User: How does a small protein grip a site that combines an exposed strand edge, which needs hydrogen-bond partners, with greasy helix surfaces bordered by charges? The target is a ClpP/crotonase-like domain-containing protein from Rhizophagus, possibly just one domain of it.

Target sequence: MFVTDIRICNEKNFYFCFNEVKVGLLPAIISQYIVPELGLFKTKQYMLTGEKIFTKQALNDRIISTSATDDNDLNKKVEEYTKMLLSSAPKAMGKIKKLIQIINSTDINDDKKKDFIKEQFIQMMNSEEAIHGIKAFSMKQIPDWFKSNM

Starting minibinder, 68 residues: SLRLLRPWRIVVRVRRRGRPRVEVRLYRLSEDLFMVRAPDLVIFTFDRGDAEAAAEAFAESLRAEANQ

A model of the two together, with the target as the first chain:
């Protein structure tokens, strides 16, 4: 779940839980994804207690993006996020997660991070997608990202 | 509308006694945009592998519930 980028849940019947401690295990692999999102304090609490994290607490701790009160509200919020995401440059969105992971990494030195950022900037500026988006912006228009893919 | 979208893949379909069938559905909304829909949870992600991993995790939870 924490490898996902936007999470919406129905508040009535949903909770999160780190059950590994309840069976004498460590959430060793997933810890590297959880600590950056929850911080040391809350990650320790949830992993040590194995407690159920219901929607209200999950929203407060930024485990989820938003919550829905019922199925109709859930569908409405899903449609709103879908519209926002589909209006964004599709290839750029696919690269944003990787970019953020590299910038936030503690295992990669600053010079390598700078090289990666420079490479991504050059690739972006040479991309058809960026040229299309910049042209539409200069004309005060909304880009059509899917015209050639349809 | 989301009601008209066909899932790219249905990861699990669970029939429960006396209850409606539930599914975990994986949608490909664009080249690099994925949506996973499970009961009470929807996620978006930008990596196929992450979408498949999330869908399988939700499917395992549903299978466990169906066996109770």
């Amino acid at each position: 779940m924490f490898v996902t980028d936007i999470r919406i849940c129905n508040e009535k019947n949903f909770y999160f839980c780190f059950n590994e401690v309840k069976v004498g295990l460590l959430p060793a692999i997933i810890s590297q994804y959880i600590v950056p999102e929850l911080g040391l304090f809350k990650t320790k609490q949830y992993m040590l207690t194995g407690e159920k994290i219901f929607t209200k607490q999950a929203l407060n701790d930024r485990i989820i993006s938003t919550s829905a009160t019922d199925d109709n509200d859930l569908n409405k919020k899903v449609e709103e996020y879908t519209k926002m995401l589909l209006s964004s440059a599709p290839k750029a969105m696919g690269k944003i997660k990787k970019l953020i992971q590299i910038i936030n990494s503690t295992d990669i030195n600053d010079d390598k991070k700078k090289d990666f950022i420079k490479e991504q900037f050059i690739q972006m500026m040479n991309s058809e997608e960026a040229i299309h988006g910049i042209k539409a912006f200069s004309m005060k228009q909304i880009p059509d990202w899917f015209k050639s893919n349809m | 509308s989301l009601r008209l979208l066909r899932p790219w893949r249905i990861v699990v379909r669970v029939r429960r006694r006396g209850r409606p069938r539930v599914e975990v559905r994986l949608y490909r909304l664009s080249e690099d945009l994925f949506m996973v829909r499970a009961p009470d949870l929807v996620i978006f992600t930008f990596d196929r592998g992450d979408a498949e991993a999330a869908a399988e995790a939700f499917a395992e939870s549903l299978r466990a519930e169906a066996n109770q």

Advisor: All structures and outcomes here are computational predictions, not measured results, so any effect on binding is at best a reasonable guess. The binder lays its fourth strand along the target's edge, pairing backbones with target Asp5, Ile6 and Ile8, and the pairing extends to Asn10. Its hydrophobic side chains rest on a helix carrying target Val78, Thr82 and Leu85. Each step is compared with the reference, the best design up to that point.

User: What comes of glutamate in place of the binder's Asp40, in the loop before the fourth strand?

Advisor: It ranks about the same. Glutamate keeps the hydrogen bonds to target Asn10 and the contact with Phe14, but leaves Asn13. The longer side chain still holds a negative charge near target Asp71.

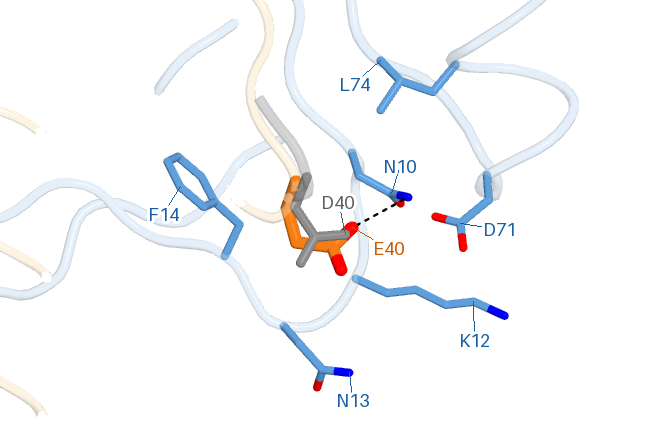
Glutamate in place of Asp40 near target Asn10, Phe14 and Asp71, with the old side chain gray, the new one orange and target residues blue. Throughout, dashed lines are the polar contacts of just the one model drawn; a bond that most other predictions lack is treated as absent in the text.

User: And phenylalanine in place of the binder's Leu41, on the fourth strand?

Advisor: Predicted binding is essentially unchanged. Leucine touches target Cys9 and Phe14, and the ring additionally reaches Met1, Arg7, Ile8 and Phe16. Meanwhile binder Leu2 and Phe46 lose some helix contacts, which may offset the extra coverage.

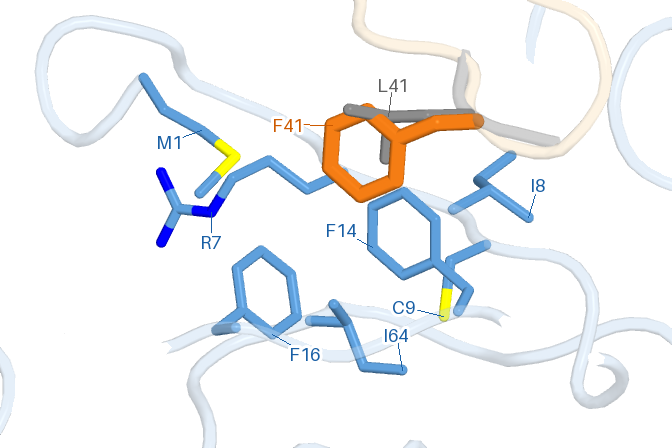
Phenylalanine in place of Leu41, with target Met1, Arg7, Cys9, Phe14 and Phe16.

User: What about threonine in place of its neighbor, Val42?

Advisor: The ranking holds steady. Threonine has valine's branched shape, with a hydroxyl replacing a methyl. It preserves the backbone pairing with target Ile8 and the contact with Val78, while giving up Leu74.

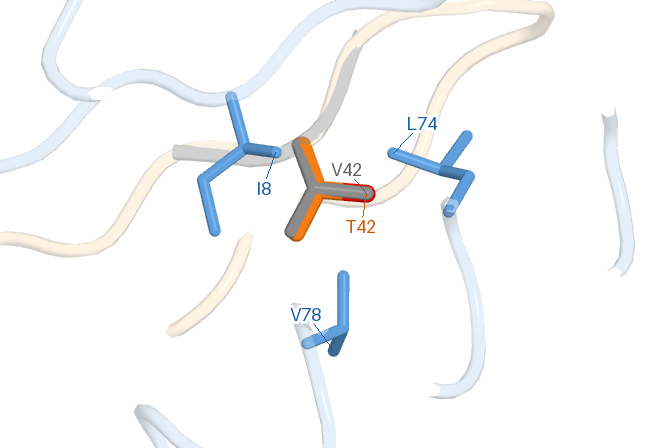
Threonine in place of Val42, with target Ile8, Leu74 and Val78.

User: How does methionine fare in place of the binder's Phe46, in the loop after that strand?

Advisor: It ranks level with the reference. The backbone still hydrogen-bonds to target Asp5, but where the ring packs against Asp5, Leu85 and Met93, methionine retains only Met93. The ring appears dispensable.

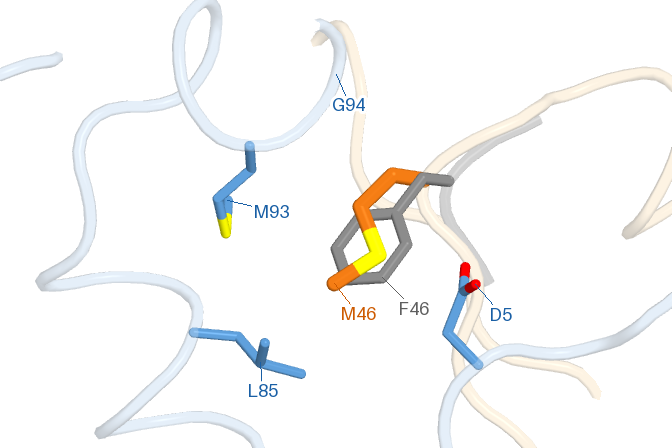
Methionine in place of Phe46, with target Asp5, Leu85 and Met93.

User: What does glutamate do in place of Asp50, on the binder's helix?

Advisor: It makes no clear difference to predicted binding. Both acids touch target Val3 and form a salt bridge with Lys97. Glutamate also comes near the like charge of target Asp5, while binder Asp40 moves away from target Asp71, so one repulsion may be traded for another.

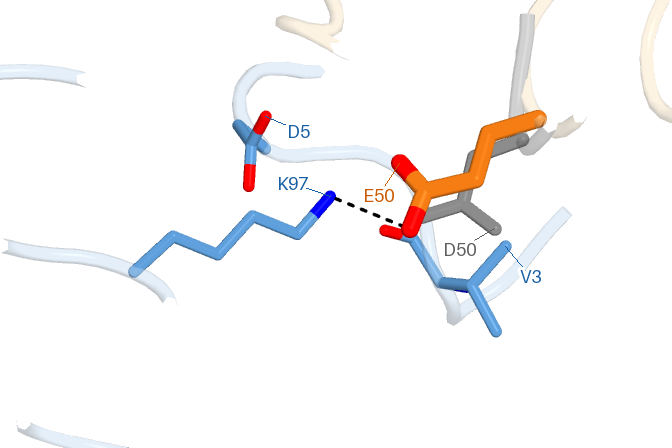
Glutamate in place of Asp50, with target Val3, Asp5 and Lys97.

User: Suppose tryptophan goes in place of Leu2, in the binder's opening loop.

Advisor: The design ranks much as before. Leucine lies on target Val78, Glu79 and Thr82. Tryptophan exchanges Thr82 for Asn75 and adds a backbone hydrogen bond to Glu79, and binder Arg3 also reaches Asn75. Binder Asp40 loses target Phe14, and the rearrangement brings no net gain.

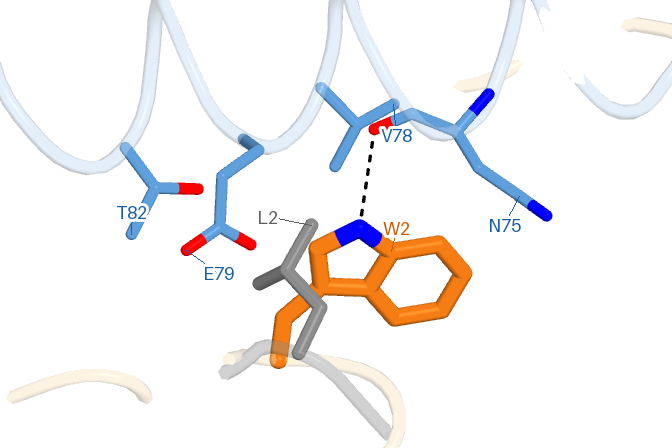
Tryptophan in place of Leu2, with target Asn75, Val78, Glu79 and Thr82.

User: What about alanine in place of Leu33, on the binder's third strand?

Advisor: Predicted binding stays about where it is. The contacts with target Leu85 and Leu86 disappear, and alanine touches Met93 instead. Binder Ser30 and Glu31 now meet target Pro90 and Lys91, respectively, so a local shift may compensate for the smaller side chain.

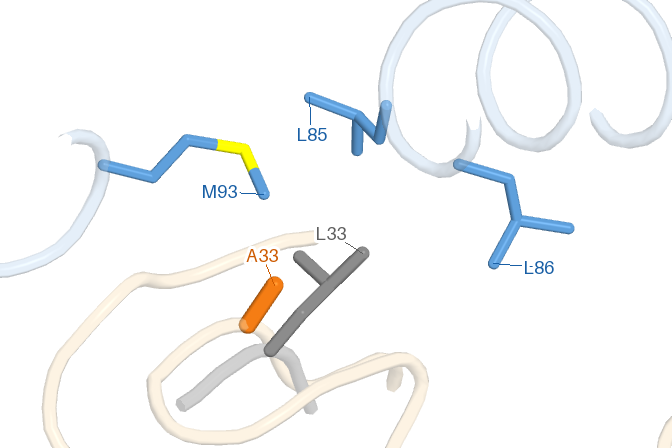
Alanine in place of Leu33, with target Leu85, Leu86 and Met93.

User: And histidine in place of the binder's Leu2?

Advisor: Its rank is about equal to the reference's. The more polar histidine makes no lasting contact with the target, abandoning Val78, Glu79 and Thr82. Together with the tryptophan result, this suggests that the position contributes little.

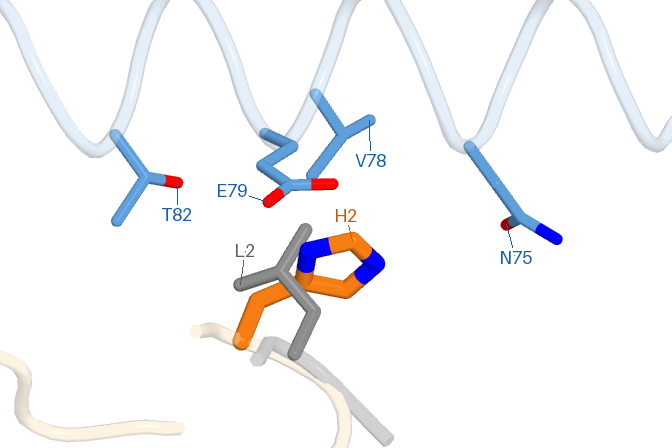
Histidine in place of Leu2, with target Val78, Glu79 and Thr82.

User: What happens with valine in place of the binder's Leu33?

Advisor: The ranking hardly moves. Valine keeps target Leu85 but not Leu86, and binder Leu29 picks up Thr82. Elsewhere, binder Thr45 leaves target Thr4, Phe46 loses its backbone bond to target Asp5, and Asp40 draws away from target Asp71. As with alanine, the interface seems to absorb a smaller residue by adjusting.

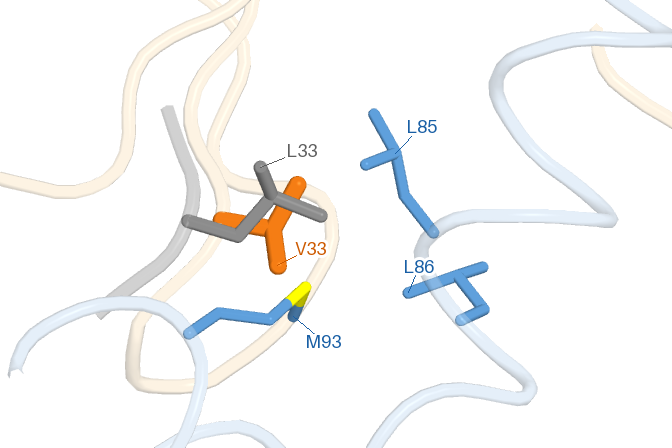
Valine in place of Leu33, with target Leu85, Leu86 and Met93.

User: How about glycine in place of the binder's Asp40?

Advisor: There is no appreciable change in predicted binding. Only the backbone pairing with target Asn10 remains. The other contacts with Asn10, Asn13 and Phe14 go, along with the charge near Asp71. Either these effects cancel or the side chain matters little.

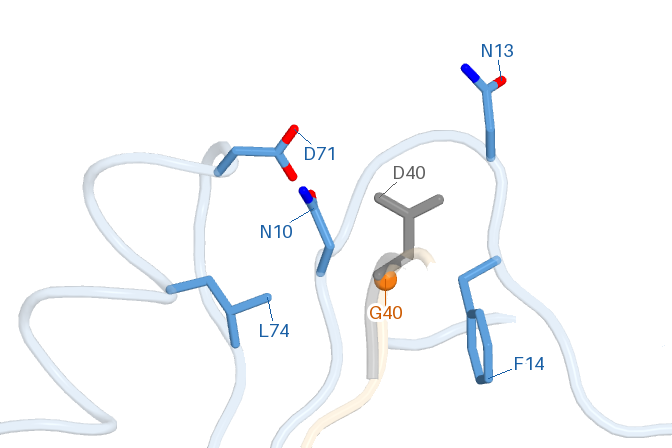
Glycine in place of Asp40, with target Asn10, Asn13, Phe14 and Asp71.

User: And glycine in place of Leu4, in the binder's opening loop?

Advisor: It ranks alongside the reference. Neither residue has a persistent contact with the target, so there is little to lose directly. Binder Asp40 again moves away from target Asp71, without evident benefit.

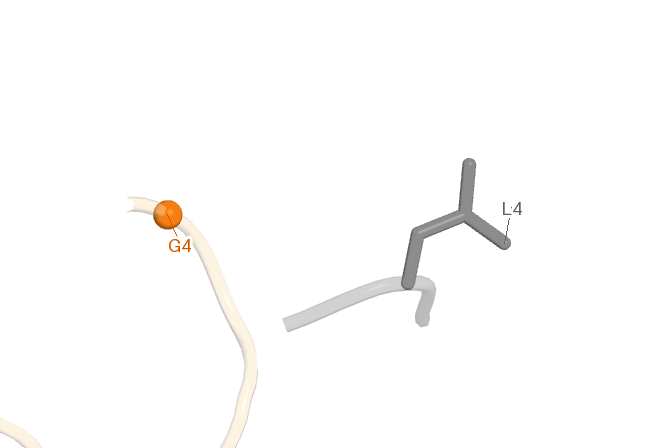
Glycine in place of Leu4, with the old binder laid onto the new pose and no target residue near enough to draw.

User: What follows from glutamate in place of Phe44, on the binder's fourth strand?

Advisor: Predicted binding is about the same. The ring sits among target Ile6, Val78, Tyr81, Thr82 and Leu85. Glutamate packs only against Thr82 and Leu85, hydrogen-bonds to Thr82, and preserves the backbone pairing with Asp5 and Ile6. A charge in such a hydrophobic spot would usually be costly, and the contacts do not fully explain the tolerance.

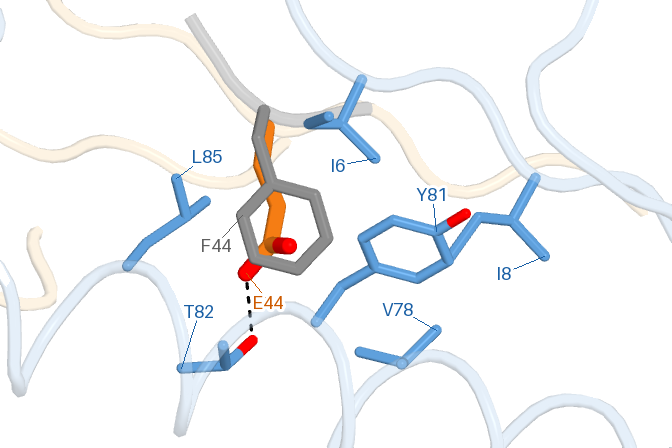
Glutamate in place of Phe44, with target Ile6, Val78, Tyr81, Thr82 and Leu85.

User: What about asparagine in place of the binder's Asp40?

Advisor: It ranks no differently to speak of. The neutral amide keeps the bonds to target Asn10, adds one to the backbone of Asn13, and removes the repulsion with Asp71. Binder Glu65 also bonds to target Tyr15, while Leu2 loses target Val78. Glutamate, glycine and asparagine all rank like aspartate, so the backbone pairing they share may be what counts.

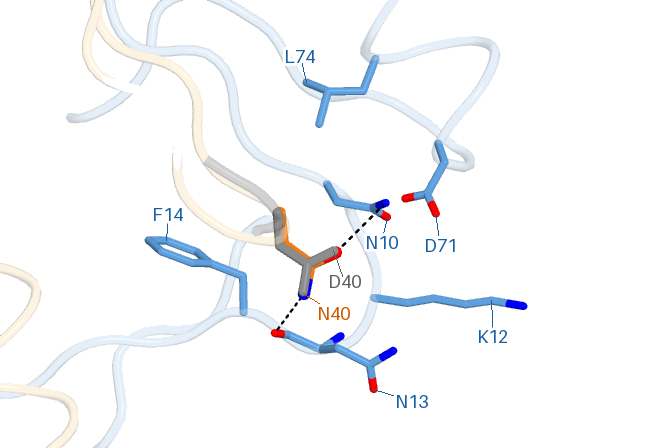
Asparagine in place of Asp40, with target Asn10, Asn13, Phe14 and Asp71.

User: How does valine do in place of the binder's Phe46?

Advisor: It is predicted to improve binding. Valine keeps the backbone bond to target Asp5 and the contact with Met93, and gives up packing on Asp5 and Leu85. It newly packs against Lys97 and makes a backbone hydrogen bond to it. Methionine sheds the same packing without gaining rank, so the benefit may come from a short, branched residue letting the loop settle against Lys97. This design becomes the reference.

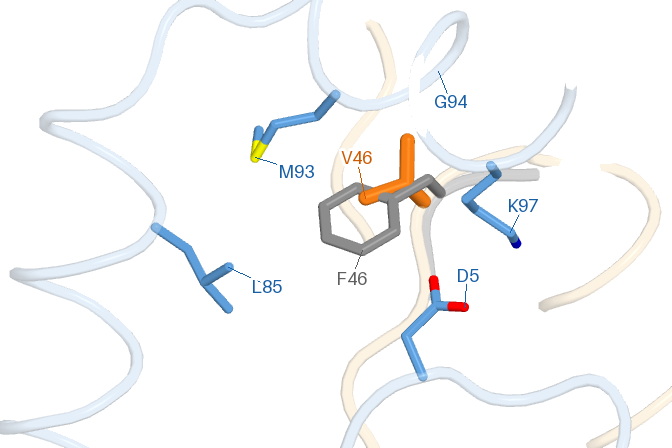
Valine in place of Phe46, with target Asp5, Leu85, Met93 and Lys97.

User: With Val46 present, what does arginine do in place of Ser30, on the binder's second strand?

Advisor: It ranks about even with the new reference. Serine touches only target Phe146. Arginine adds packing on Leu86 and Pro90 and hydrogen-bonds to the backbone of Leu85, Leu86 and Ser88, where a helix ends and carbonyls can welcome a positive group. Binder Val46 loses its bond to target Lys97, however, and the new contacts yield no net advantage. Ser30 stays.

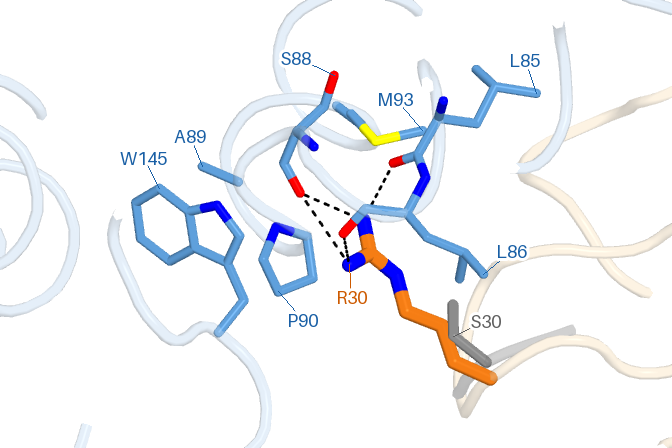
Arginine in place of Ser30, with target Leu85, Leu86, Ser88 and Pro90.

User: And glutamine in place of Ile43, on the binder's fourth strand?

Advisor: Predicted binding is stronger. Both residues lie against target Thr4 and Arg7, but glutamine's amide also hydrogen-bonds to Thr4, which plausibly suits these polar neighbors better than a plain hydrocarbon does. Binder Phe58 gains a contact with target Phe14, while Leu2 loses target Glu79. Val46 loses its bond to target Lys97, so that bond seems inessential. The reference now carries Gln43 and Val46.

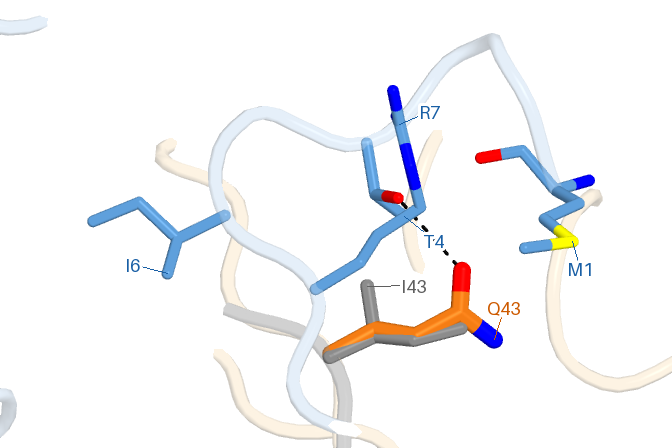
Glutamine in place of Ile43, with target Met1, Thr4 and Arg7.

User: What about serine in place of Thr45, on the same strand?

Advisor: This substitution ranks better and is kept. In the reference, threonine packs on target Thr4 and hydrogen-bonds to Asp5 and Lys97, whereas serine only grazes them. Binder Gln43 gains a contact with target Met1. Removing a methyl may ease crowding, but the contacts do not really account for the gain.

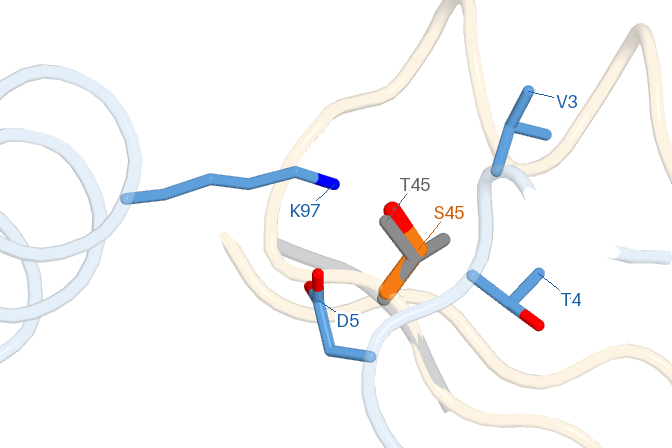
Serine in place of Thr45, with target Thr4, Asp5 and Lys97.

User: Which design is best overall?

Advisor: It is the one with Gln43, Ser45 and Val46, which ranks far better than the start and has a confidently predicted interface.

Final sequence: SLRLLRPWRIVVRVRRRGRPRVEVRLYRLSEDLFMVRAPDLVQFSVDRGDAEAAAEAFAESLRAEANQ

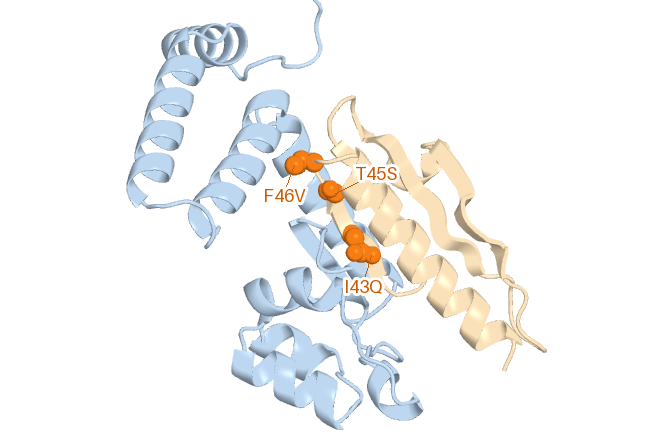
The final complex, with the target pale blue, the binder pale orange and the side chains that differ from the start as orange spheres.

User: So what does this target want from a binder?

Advisor: The predictions favor a paired strand, with binder positions 40, 42 and 44 bonding through their backbones to target Asn10, Ile8, Ile6 and Asp5. The gains cluster at one end of it: a polar amide at 43 beside target Thr4, a small serine at 45, and a compact hydrophobic residue at 46 against target Met93 and Lys97. These substitutions accumulate in sequence, so Gln43 and Ser45 are untested on their own.

In the best design, binder Leu33, Val42 and Phe44 cover the target's hydrophobic helix face and Leu41 covers target Phe14, though each tolerates the replacements tried. Around them, binder Asp50 and Asp32 form salt bridges with target Lys97 and Lys91, respectively, and Arg37 hydrogen-bonds to target Asn75.

No substitution clearly ranks worse, so the cautions are modest. The predictions favor avoiding long or bulky residues at 46 and the branched isoleucine and threonine at 43 and 45. They give no reward for enlarging positions 2, 30 or 41 to collect more contacts, or for neutralizing position 40.